# Stepwise mutation of an antibody Fv against a YbaK/aminoacyl-tRNA synthetase-associated domain-containing protein

The target is a YbaK/aminoacyl-tRNA synthetase-associated domain-containing protein; the chain shown may be one domain of it.

Target sequence: MDNCESKLKKYISEHNIRAEHLRFEKSLHSVQELLRVTGLPLEEITKTIIFTGGDNGERTHEMRQSAVAAMIPAMFRVSASRLKEAVGFDVEIAMPKEALERTGYPVGGMPCFGYDAMLIVDPKVLDREYVYTGGGSEFSIIKMATSEILKFSPIIKRVTGKKSN

Starting antibody Fv, heavy and light chains: VH: QVQLQQSGAELARPGASVKLSCKATGYTFTNFQMQWVKQRPGQGMEWIGAIQFQVGYTRYTQKFKGKATLTADKSSSTAFMQLRSLASEDSAVYYCARPSFNVNFNGIAYWGQGTTLTVSS VL: QAVVTQESALTTSPGETVTLTCRSSTGPGGGIRFRNWVQEKPDHLFTGLIGGTSNRFPGVPARFSGSLIGDKAALTITGAQTEDEAIYFCALDYNGLYVFGGGTKLTVL

Modelled complex:
């Protein structure tokens, strides 16, 4: 069992989060591979992209230091300009190592909860009753109700840009 | 500046209903939950529930299900709490409150001034 | 159901460092997260201080800091001032619901 997967499963259990952890034999290293391996509907697949605030000090110190987690449908990219408008400061996508250090979870398995972050959820995520998100590794995903995501009191704002190729 | 301006004191009889209001200024009203807290003298504070305006989601502590109803009017940036079937234990100060930006640690940062409700026969 | 325990009262002096603590009956791993430190001054004046364990809200003086000490959340006031005399509540999140402690009355003499 991957250490990050075990940590996430423990978090789900300890916080009574209504979520189903699903593990696969093959890596789900891309949306295409995830769809091929799982057969799940693309419109239910989400991703969480980690950003950091700039060091220019243009917003409060608290807001600058927090990781920014943008949760969007997997078929889209994050619009950096829309995300800046949503959080009120400049943002930069976190390098994979930095994302791991700040969240405790790897890119390719990033959940939308379980770590210190400002969570922004694109309204398109909430168009479905259930969604799939990162499960702590490239081999796992979580199925959860969108009503469970709302318990974290995320900022709900359009932050999607163009569709991914 | 974030400001939460609550309605004035209420006096009610047992069995009645009351609707308390909370007008928000200084931020985009629909981007945050509004939460509600009850404080009785000597009894501490009880969290009543929260409303998420973008999707109409509400959540209540079990004790307040059926007692409290949370609503909002987006055009006036005003949140409401209706309390029904009033009894003496409903006499308290009621606060609206808004969480901070940090959603994983969305502790209550901004508080209204409170509305005193007195239920007397 | 989780019970949040705080010292009922503490006394300090101006310039001293004081630490208030907050513990859940189920501990930090029992489906809970420490969520909030809140200050109540006379006439029901509530001010949020700390979100989670350590995130100071905008405008809160730097002398207030939050931390996790063992299984307890802690609020430390470094160099207490007379205006810090207040009641301090902690709260935890249990399945998206807030549970408040009974509050600590801090006296600054």
């Amino acid at each position: 069992m991957d250490n990050c997967e075990s940590k996430l499963k423990k978090y789900i259990s300890e916080h009574n989060i209504r979520a189903e952890h699903l593990r696969f034999e093959k890596s789900l290293h891309s949306v295409q591979e995830l769809l091929r391996v799982t057969g799940l509907p693309l419109e239910e697949i989400t991703k969480t992209i980690i950003f950091t605030g700039g060091d220019n000090g243009e917003r409060t110190h608290e807001m600058r230091q927090s990781a920014v987690a943008a949760m969007i449908p997997a078929m889209f990219r994050v619009s950096a300009s829309r995300l800046k408008e949503a959080v009120g400061f400049d943002v930069e996508i976190a390098m994979p190592k930095e994302a791991l250090e700040r969240t405790g979870y790897p890119v390719g398995g990033m959940p939308c909860f379980g770590y210190d972050a400002m969570l922004i959820v694109d309204p398109k995520v909430l168009d479905r009753e259930y969604v799939y998100t990162g499960g702590g590794s490239e081999f796992s995903i979580i199925k959860m109700a969108t009503s469970e995501i709302l318990k974290f009191s995320p900022i709900i704002k359009r932050v999607t840009g163009k569709k991914s190729n | 500046q974030v400001q939460l301006q609550q309605s004035g004191a209420e006096l009610a009889r047992p069995g009645a209903s009351v609707k308390l209001s909370c007008k928000a200024t200084g931020y985009t009203f629909t981007n945050f939950q509004m939460q509600w807290v009850k404080q009785r003298p000597g009894q501490g504070m009880e969290w009543i529930g929260a409303i998420q305006f973008q999707v109409g989601y509400t959540r209540y502590t079990q004790k307040f299900k059926g007692k409290a109803t949370l609503t909002a009017d987006k055009s006036s940036s005003t949140a409401f709490m209706q309390l029904r079937s009033l009894a003496s234990e409903d006499s308290a100060v009621y606060y609206c409150a808004r969480p901070s930006f940090n959603v994983n640690f969305n502790g209550i940062a901004y508080w209204g001034q409170g509305t005193t409700l007195t239920v007397s026969s | 159901q989780a019970v949040v325990t705080q010292e009922s009262a503490l006394t300090t002096s101006p310039g001293e460092t004081v630490t208030l603590t907050c513990r859940s009956s189920t501990g930090p791993g029992g489906g809970i997260r420490f969520r909030n430190w809140v200050q109540e001054k006379p006439d029901h004046l509530f001010t949020g201080l700390i979100g989670g364990t350590s995130n100071r809200f905008p405008g809160v003086p730097a002398r207030f800091s939050g931390s996790l000490i063992g299984d307890k959340a802690a609020l430390t006031i470094t160099g207490a001032q007379t205006e810090d005399e207040a009641i301090y509540f902690c709260a935890l999140d249990y399945n998206g619901l807030y549970v408040f402690g009974g509050g600590t009355k801090l006296t600054v003499l």

All structures here are predicted, and every binding outcome is computed from those predicted interfaces, not measured. Antibody residues carry the prefix H: or L: and are numbered sequentially along each chain; residues without a prefix belong to the target.

## Step 1: H:N102→D / L:F57→H

Relative to the best design so far, H:N102→D / L:F57→H probably binds worse, by prediction. H:N102, in CDR-H3, hydrogen-bonds to target D116, while L:F57, in CDR-L2, has no steady contact. Neither new side chain is placed reliably in the model. Aspartate would bring a negative charge towards the negative D116, so repulsion is a likely contributor, though the paired mutations cannot be separated. Both original residues stay.

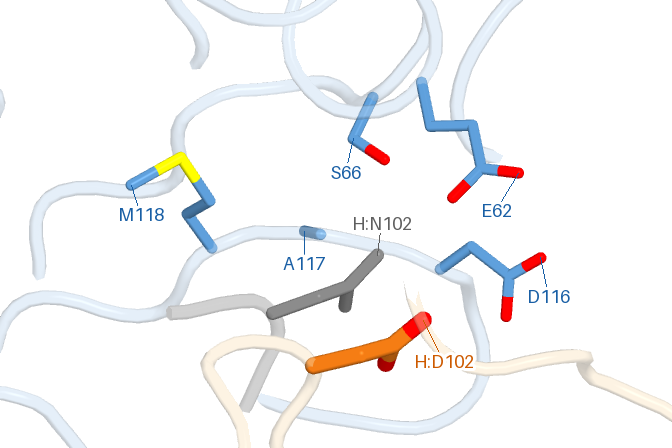
Close-up of H:N102→D, with the old side chain in gray, the new one in orange and target residues E62, S66, D116, A117 and M118 in blue. Each close-up shows one of several predicted models, with close polar atoms joined by dashes; the discussion ignores those that don't recur across predictions.

## Step 2: H:F101→R / L:R33→T

Once H:F101→R / L:R33→T is adopted, the binder is predicted to hold the target more loosely. H:F101, in CDR-H3, sits against M63, M118 and I155, a greasy patch of the target. L:R33, in CDR-L1, rests on H15. The replacements have no dependable modelled contacts. A charged arginine probably suits the patch around M118 poorly, but the loss of L:R33 may also matter. The best design so far is unchanged.

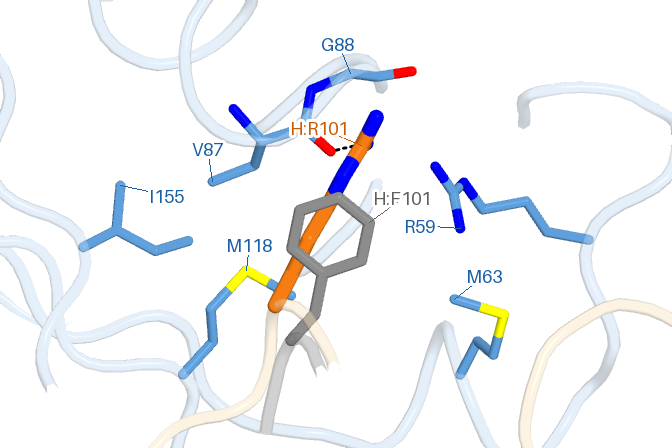
Close-up of H:F101→R with target residues R59, M63, V87, G88, M118 and I155.

## Step 3: L:I32→F

Carrying L:I32→F, the binder is expected to attach to the target with equal firmness. L:I32, in CDR-L1, only grazes target E14, and the phenylalanine's position is uncertain. Exchanging one hydrophobic side chain for a larger one probably matters little where contact is so slight. The mutation is not carried forward.

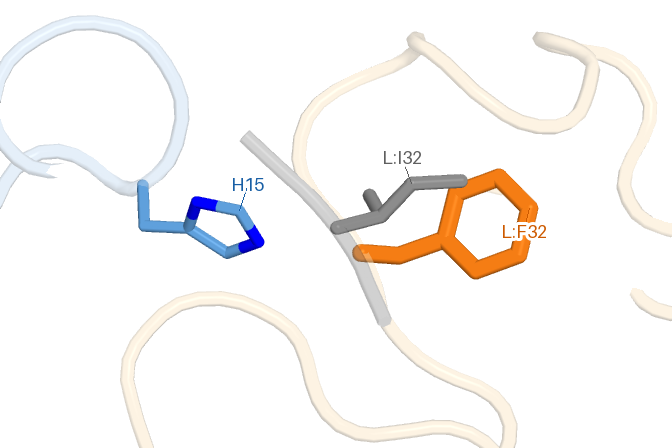
Close-up of L:I32→F with target residue H15.

## Step 4: H:N104→V

In this model, H:N104→V appears to leave the binder worse at binding the target. H:N104, in CDR-H3, packs against Y115, and its side chain hydrogen-bonds to that residue's backbone. Valine's own contacts are not resolved with confidence, but its side chain cannot form hydrogen bonds, so losing this polar link is the likely reason. H:N104 is retained.

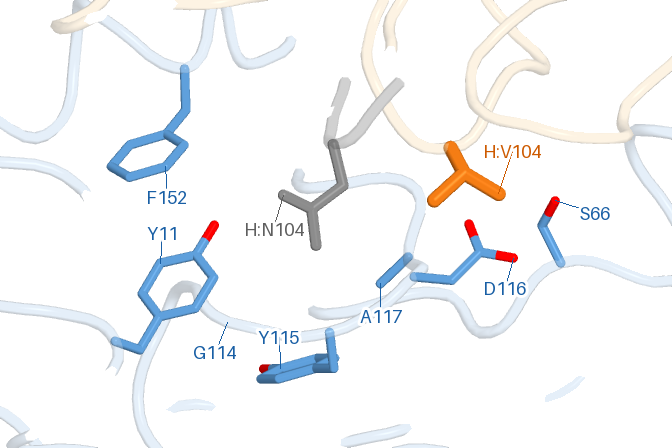
Close-up of H:N104→V, the variant laid onto the earlier design's pose, with target residues Y11, S66, G114, Y115, D116, A117 and F152.

## Step 5: L:G31→R

L:G31→R and its predicted consequence for complex formation with the target: no difference. L:G31, in CDR-L1, lies at the edge of the interface, with marginal contact to E14 and H15. Arginine could in principle be attracted to the negative E14, but the model gives it no trustworthy placement, and no benefit appears. Glycine remains in the best design so far.

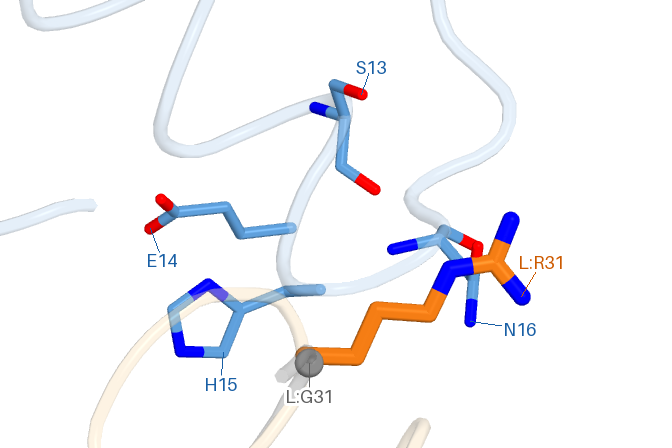
Close-up of L:G31→R, the variant laid onto the earlier design's pose, with target residues S13, E14, H15 and N16.

## Step 6: H:N106→D / L:R35→F

The binder with H:N106→D / L:R35→F should bind the target less avidly than the best design so far, according to the prediction. The side chain of H:N106, in CDR-H3, hydrogen-bonds to S153 and to the backbone of F152, and also packs on S153. L:R35, in CDR-L1, makes no steady contact. The new contacts are unclear. A negative charge in place of a neutral amide may fit these partners less well, but the two mutations were not tested apart. Both are dropped.

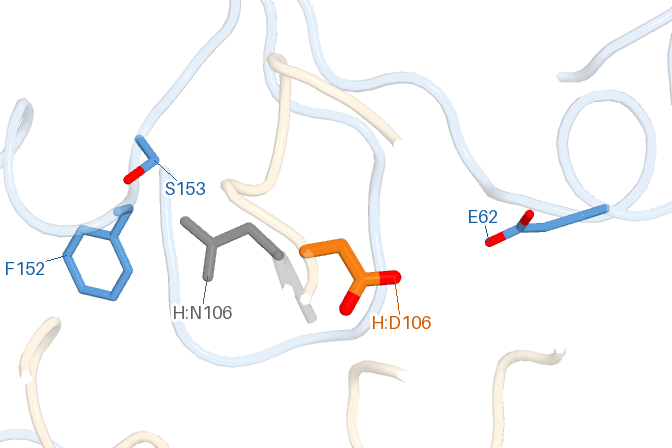
Close-up of H:N106→D, the variant laid onto the earlier design's pose, with target residues E62, F152 and S153.

## Step 7: H:V103→G / L:G30→T

Relative to the best design so far, H:V103→G / L:G30→T probably binds the same, by prediction. H:V103, in CDR-H3, packs on target L119; L:G30, in CDR-L1, has no steady partner. The model does not settle how either replacement sits. The small valine contact may contribute little by itself, although an offsetting effect from the light chain cannot be excluded. Neither mutation is kept.

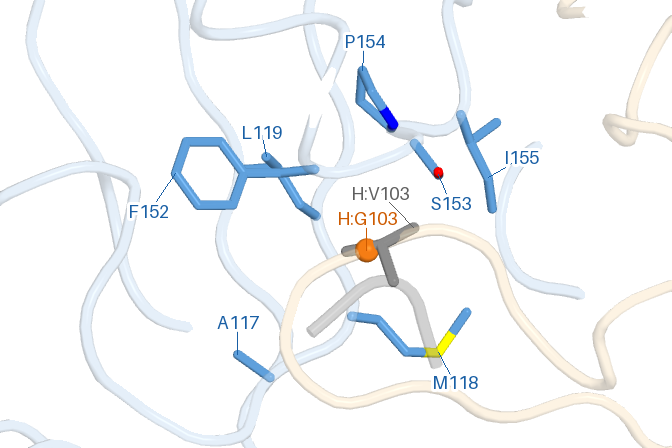
Close-up of H:V103→G with target residues A117, M118, L119, F152, S153, P154 and I155.

## Step 8: H:F101→Y / L:N95→I

Once H:F101→Y / L:N95→I is adopted, the binder is predicted to hold the target more tightly. H:Y101 keeps an aromatic ring against M118 but no longer packs on M63 or I155. In CDR-L3, L:N95 had only grazed N16 and K151, whereas L:I95 packs on H15, K151 and F152. Elsewhere, H:Q52 loses its hydrogen bond to the backbone of P154. The added hydrophobic contact from isoleucine is a plausible source of the gain, but the pair was tested only together. Both mutations enter the best design so far.

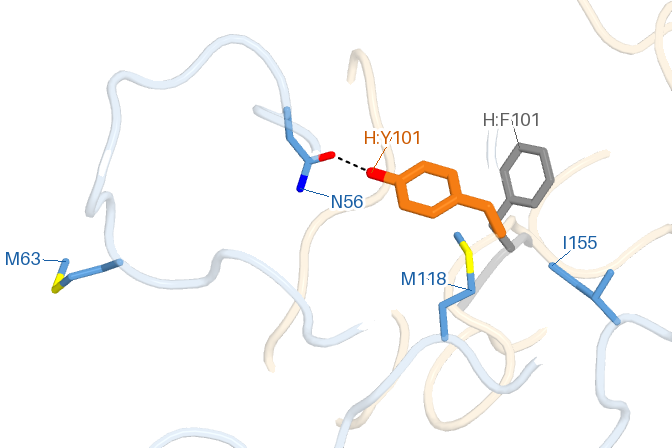
Close-up of H:F101→Y with target residues N56, M63, M118 and I155.

## Step 9: H:V103→D / L:F34→E

Carrying H:V103→D / L:F34→E, the binder is expected to attach to the target much less firmly. H:V103 again packs on L119, and L:F34, in CDR-L1, lies just within reach of D116. Neither acidic replacement has a reliable modelled position. Both add negative charge, one beside a hydrophobic residue and one near an acidic residue, which probably disfavors binding. Their separate shares are unknown, and the original residues stay.

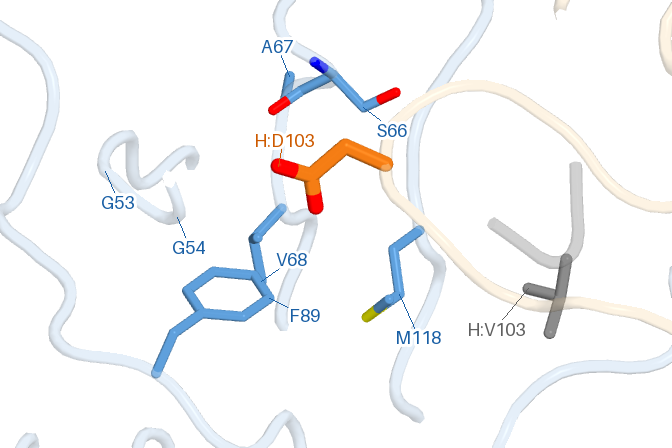
Close-up of H:V103→D, the variant laid onto the earlier design's pose, with target residues G53, G54, S66, A67, V68, F89 and M118.

## Step 10: H:P99→Q / L:I32→S

In this model, H:P99→Q / L:I32→S appears to leave the binder far worse at binding the target. H:P99, in CDR-H3, has no steady target contact, and L:I32 merely brushes H15. The replacements are not confidently placed. These contacts do not explain so large a predicted loss, and neither mutation can be singled out. Both are left out.

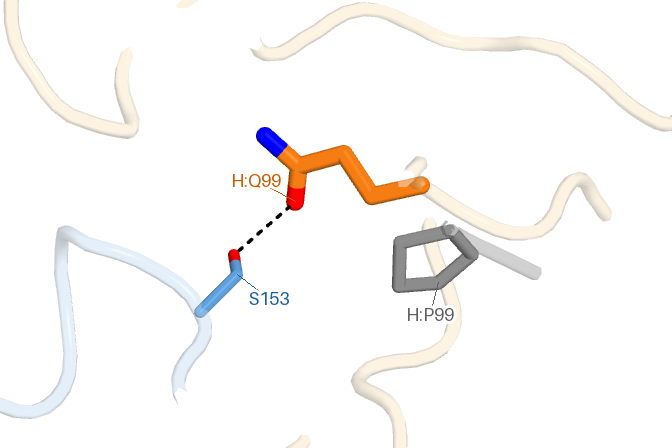
Close-up of H:P99→Q with target residue S153.

## Step 11: L:N55→R

L:N55→R and its predicted consequence for complex formation with the target: a gain. L:N55, in CDR-L2, barely reaches R64. The arginine instead forms a salt bridge with D116, and this pairing of opposite charges is the likely reason for the improvement. L:R55 joins the best design so far.

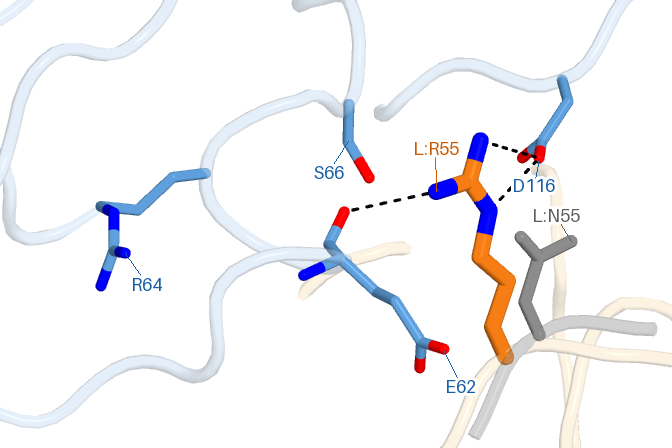
Close-up of L:N55→R with target residues E62, R64, S66 and D116.

## Step 12: H:Y57→N

The binder with H:Y57→N should bind the target far less avidly than the best design so far, according to the prediction. H:Y57, in CDR-H2, packs on L150; asparagine has no steady contact there. The pose also shifts: H:Q33 loses its hydrogen bond to the backbone of L150 and H:V55 its packing on L126, while H:N102 gains a hydrogen bond to D116. Losing the aromatic side chain beside L150 probably contributes. H:Y57 is retained.

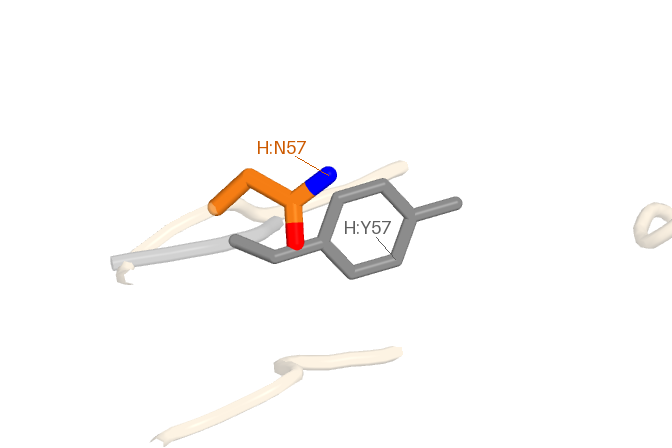
Close-up of H:Y57→N, the old binder laid onto the new pose, with no target residue close enough to be drawn.

## Step 13: H:V103→G / H:N104→Q

Relative to the best design so far, H:V103→G / H:N104→Q probably binds better, by prediction. Beforehand, H:V103 packs on S153 and P154, while H:N104 packs on A117 and hydrogen-bonds to its backbone. Afterwards, the backbone of H:G103 hydrogen-bonds to that of F152. The side chain of H:Q104 hydrogen-bonds to Y11 and to the backbones of G114 and Y115, and packs on all three residues. The pose shifts, and L:F34 now packs on H15. Glutamine's longer polar side chain may account for the wider set of contacts, but the effects of the two mutations remain joined. Both are carried forward.

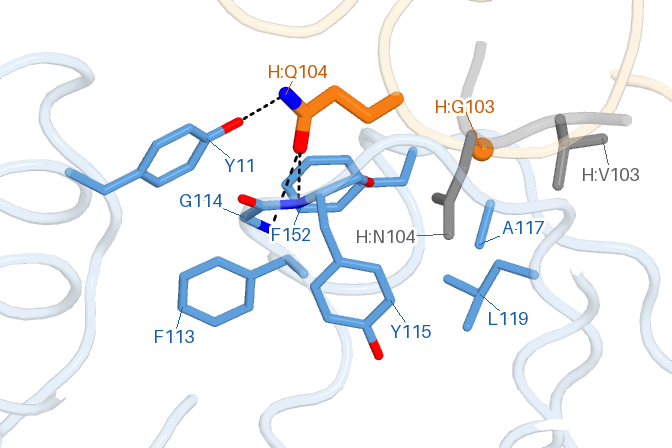
Close-up of H:V103→G / H:N104→Q with target residues Y11, F113, G114, Y115, A117, L119 and F152.

## Step 14: H:G103→L / L:R55→N

Once H:G103→L / L:R55→N is adopted, the binder is predicted to hold the target far more loosely. The backbone hydrogen bond between H:G103 and F152 disappears, as does the salt bridge from L:R55 to D116, and neither replacement makes a steady contact. The pose shifts, and H:Q104 loses its hydrogen bonds to Y11 and the backbone of Y115. Removing the arginine's charge probably contributes, though leucine's share is not isolated. Both mutations are rejected.

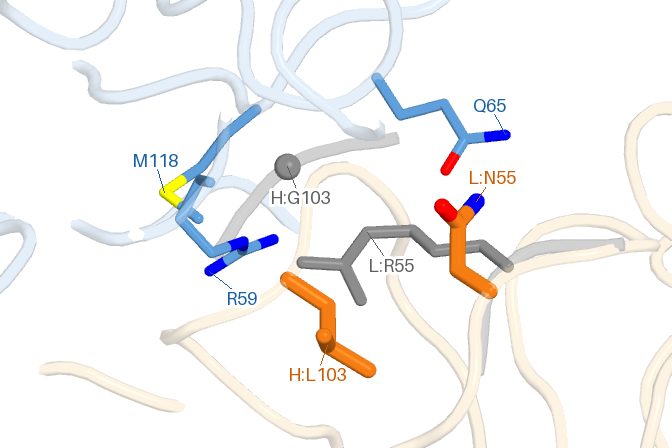
Close-up of H:G103→L / L:R55→N, the old binder laid onto the new pose, with target residues R59, Q65 and M118.

## Final design

The overall best is the design reached at step 13, carrying H:F101→Y, H:V103→G, H:N104→Q, L:N55→R and L:N95→I. It is predicted to bind far better than the starting antibody, with moderate confidence in its modelled interface.

Final antibody Fv, heavy and light chains: VH: QVQLQQSGAELARPGASVKLSCKATGYTFTNFQMQWVKQRPGQGMEWIGAIQFQVGYTRYTQKFKGKATLTADKSSSTAFMQLRSLASEDSAVYYCARPSYNGQFNGIAYWGQGTTLTVSS VL: QAVVTQESALTTSPGETVTLTCRSSTGPGGGIRFRNWVQEKPDHLFTGLIGGTSRRFPGVPARFSGSLIGDKAALTITGAQTEDEAIYFCALDYIGLYVFGGGTKLTVL

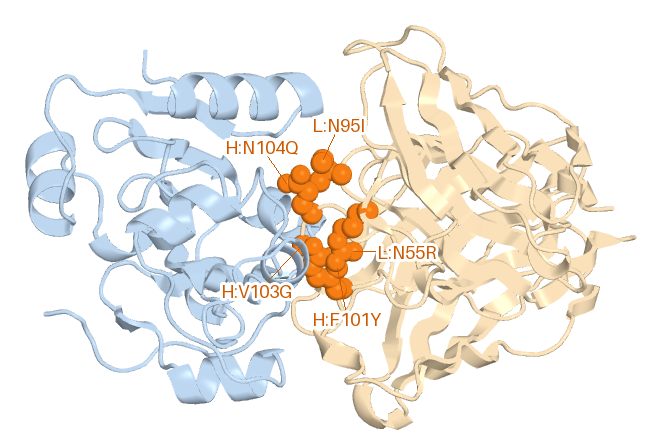
The whole final complex, with the target in pale blue, the binder in pale orange and the side chains that differ from the start as orange spheres.

## What this target wants from a binder

The predictions favor a polar, uncharged side chain at H:104, long enough to reach Y11 and the backbones of G114 and Y115. Glutamine does this in the final model, whereas valine was unfavorable in the starting design. At H:103, glycine is accepted and its backbone can pair with F152; aspartate and leucine both accompanied large losses, but always alongside another mutation.

D116 favors a positive partner, and L:R55 supplies one. Added negative charge nearby is best avoided, as the losses with H:D102 and L:E34 suggest without proving. Around L150, the aromatic H:Y57 is strongly preferred to asparagine. L:I95 offers a hydrophobic surface to H15, K151 and F152, though its benefit was never separated from that of H:Y101.

At H:101, an aromatic residue looks safer than arginine, although tyrosine makes no listed contact in the final model. Keeping the neutral H:N106 beside F152 also seems prudent. The edge of CDR-L1 offers less: L:I32→F and L:G31→R changed nothing noticeable. The large loss with H:P99→Q / L:I32→S remains unexplained, a reminder that positions with little direct contact are not automatically free to change.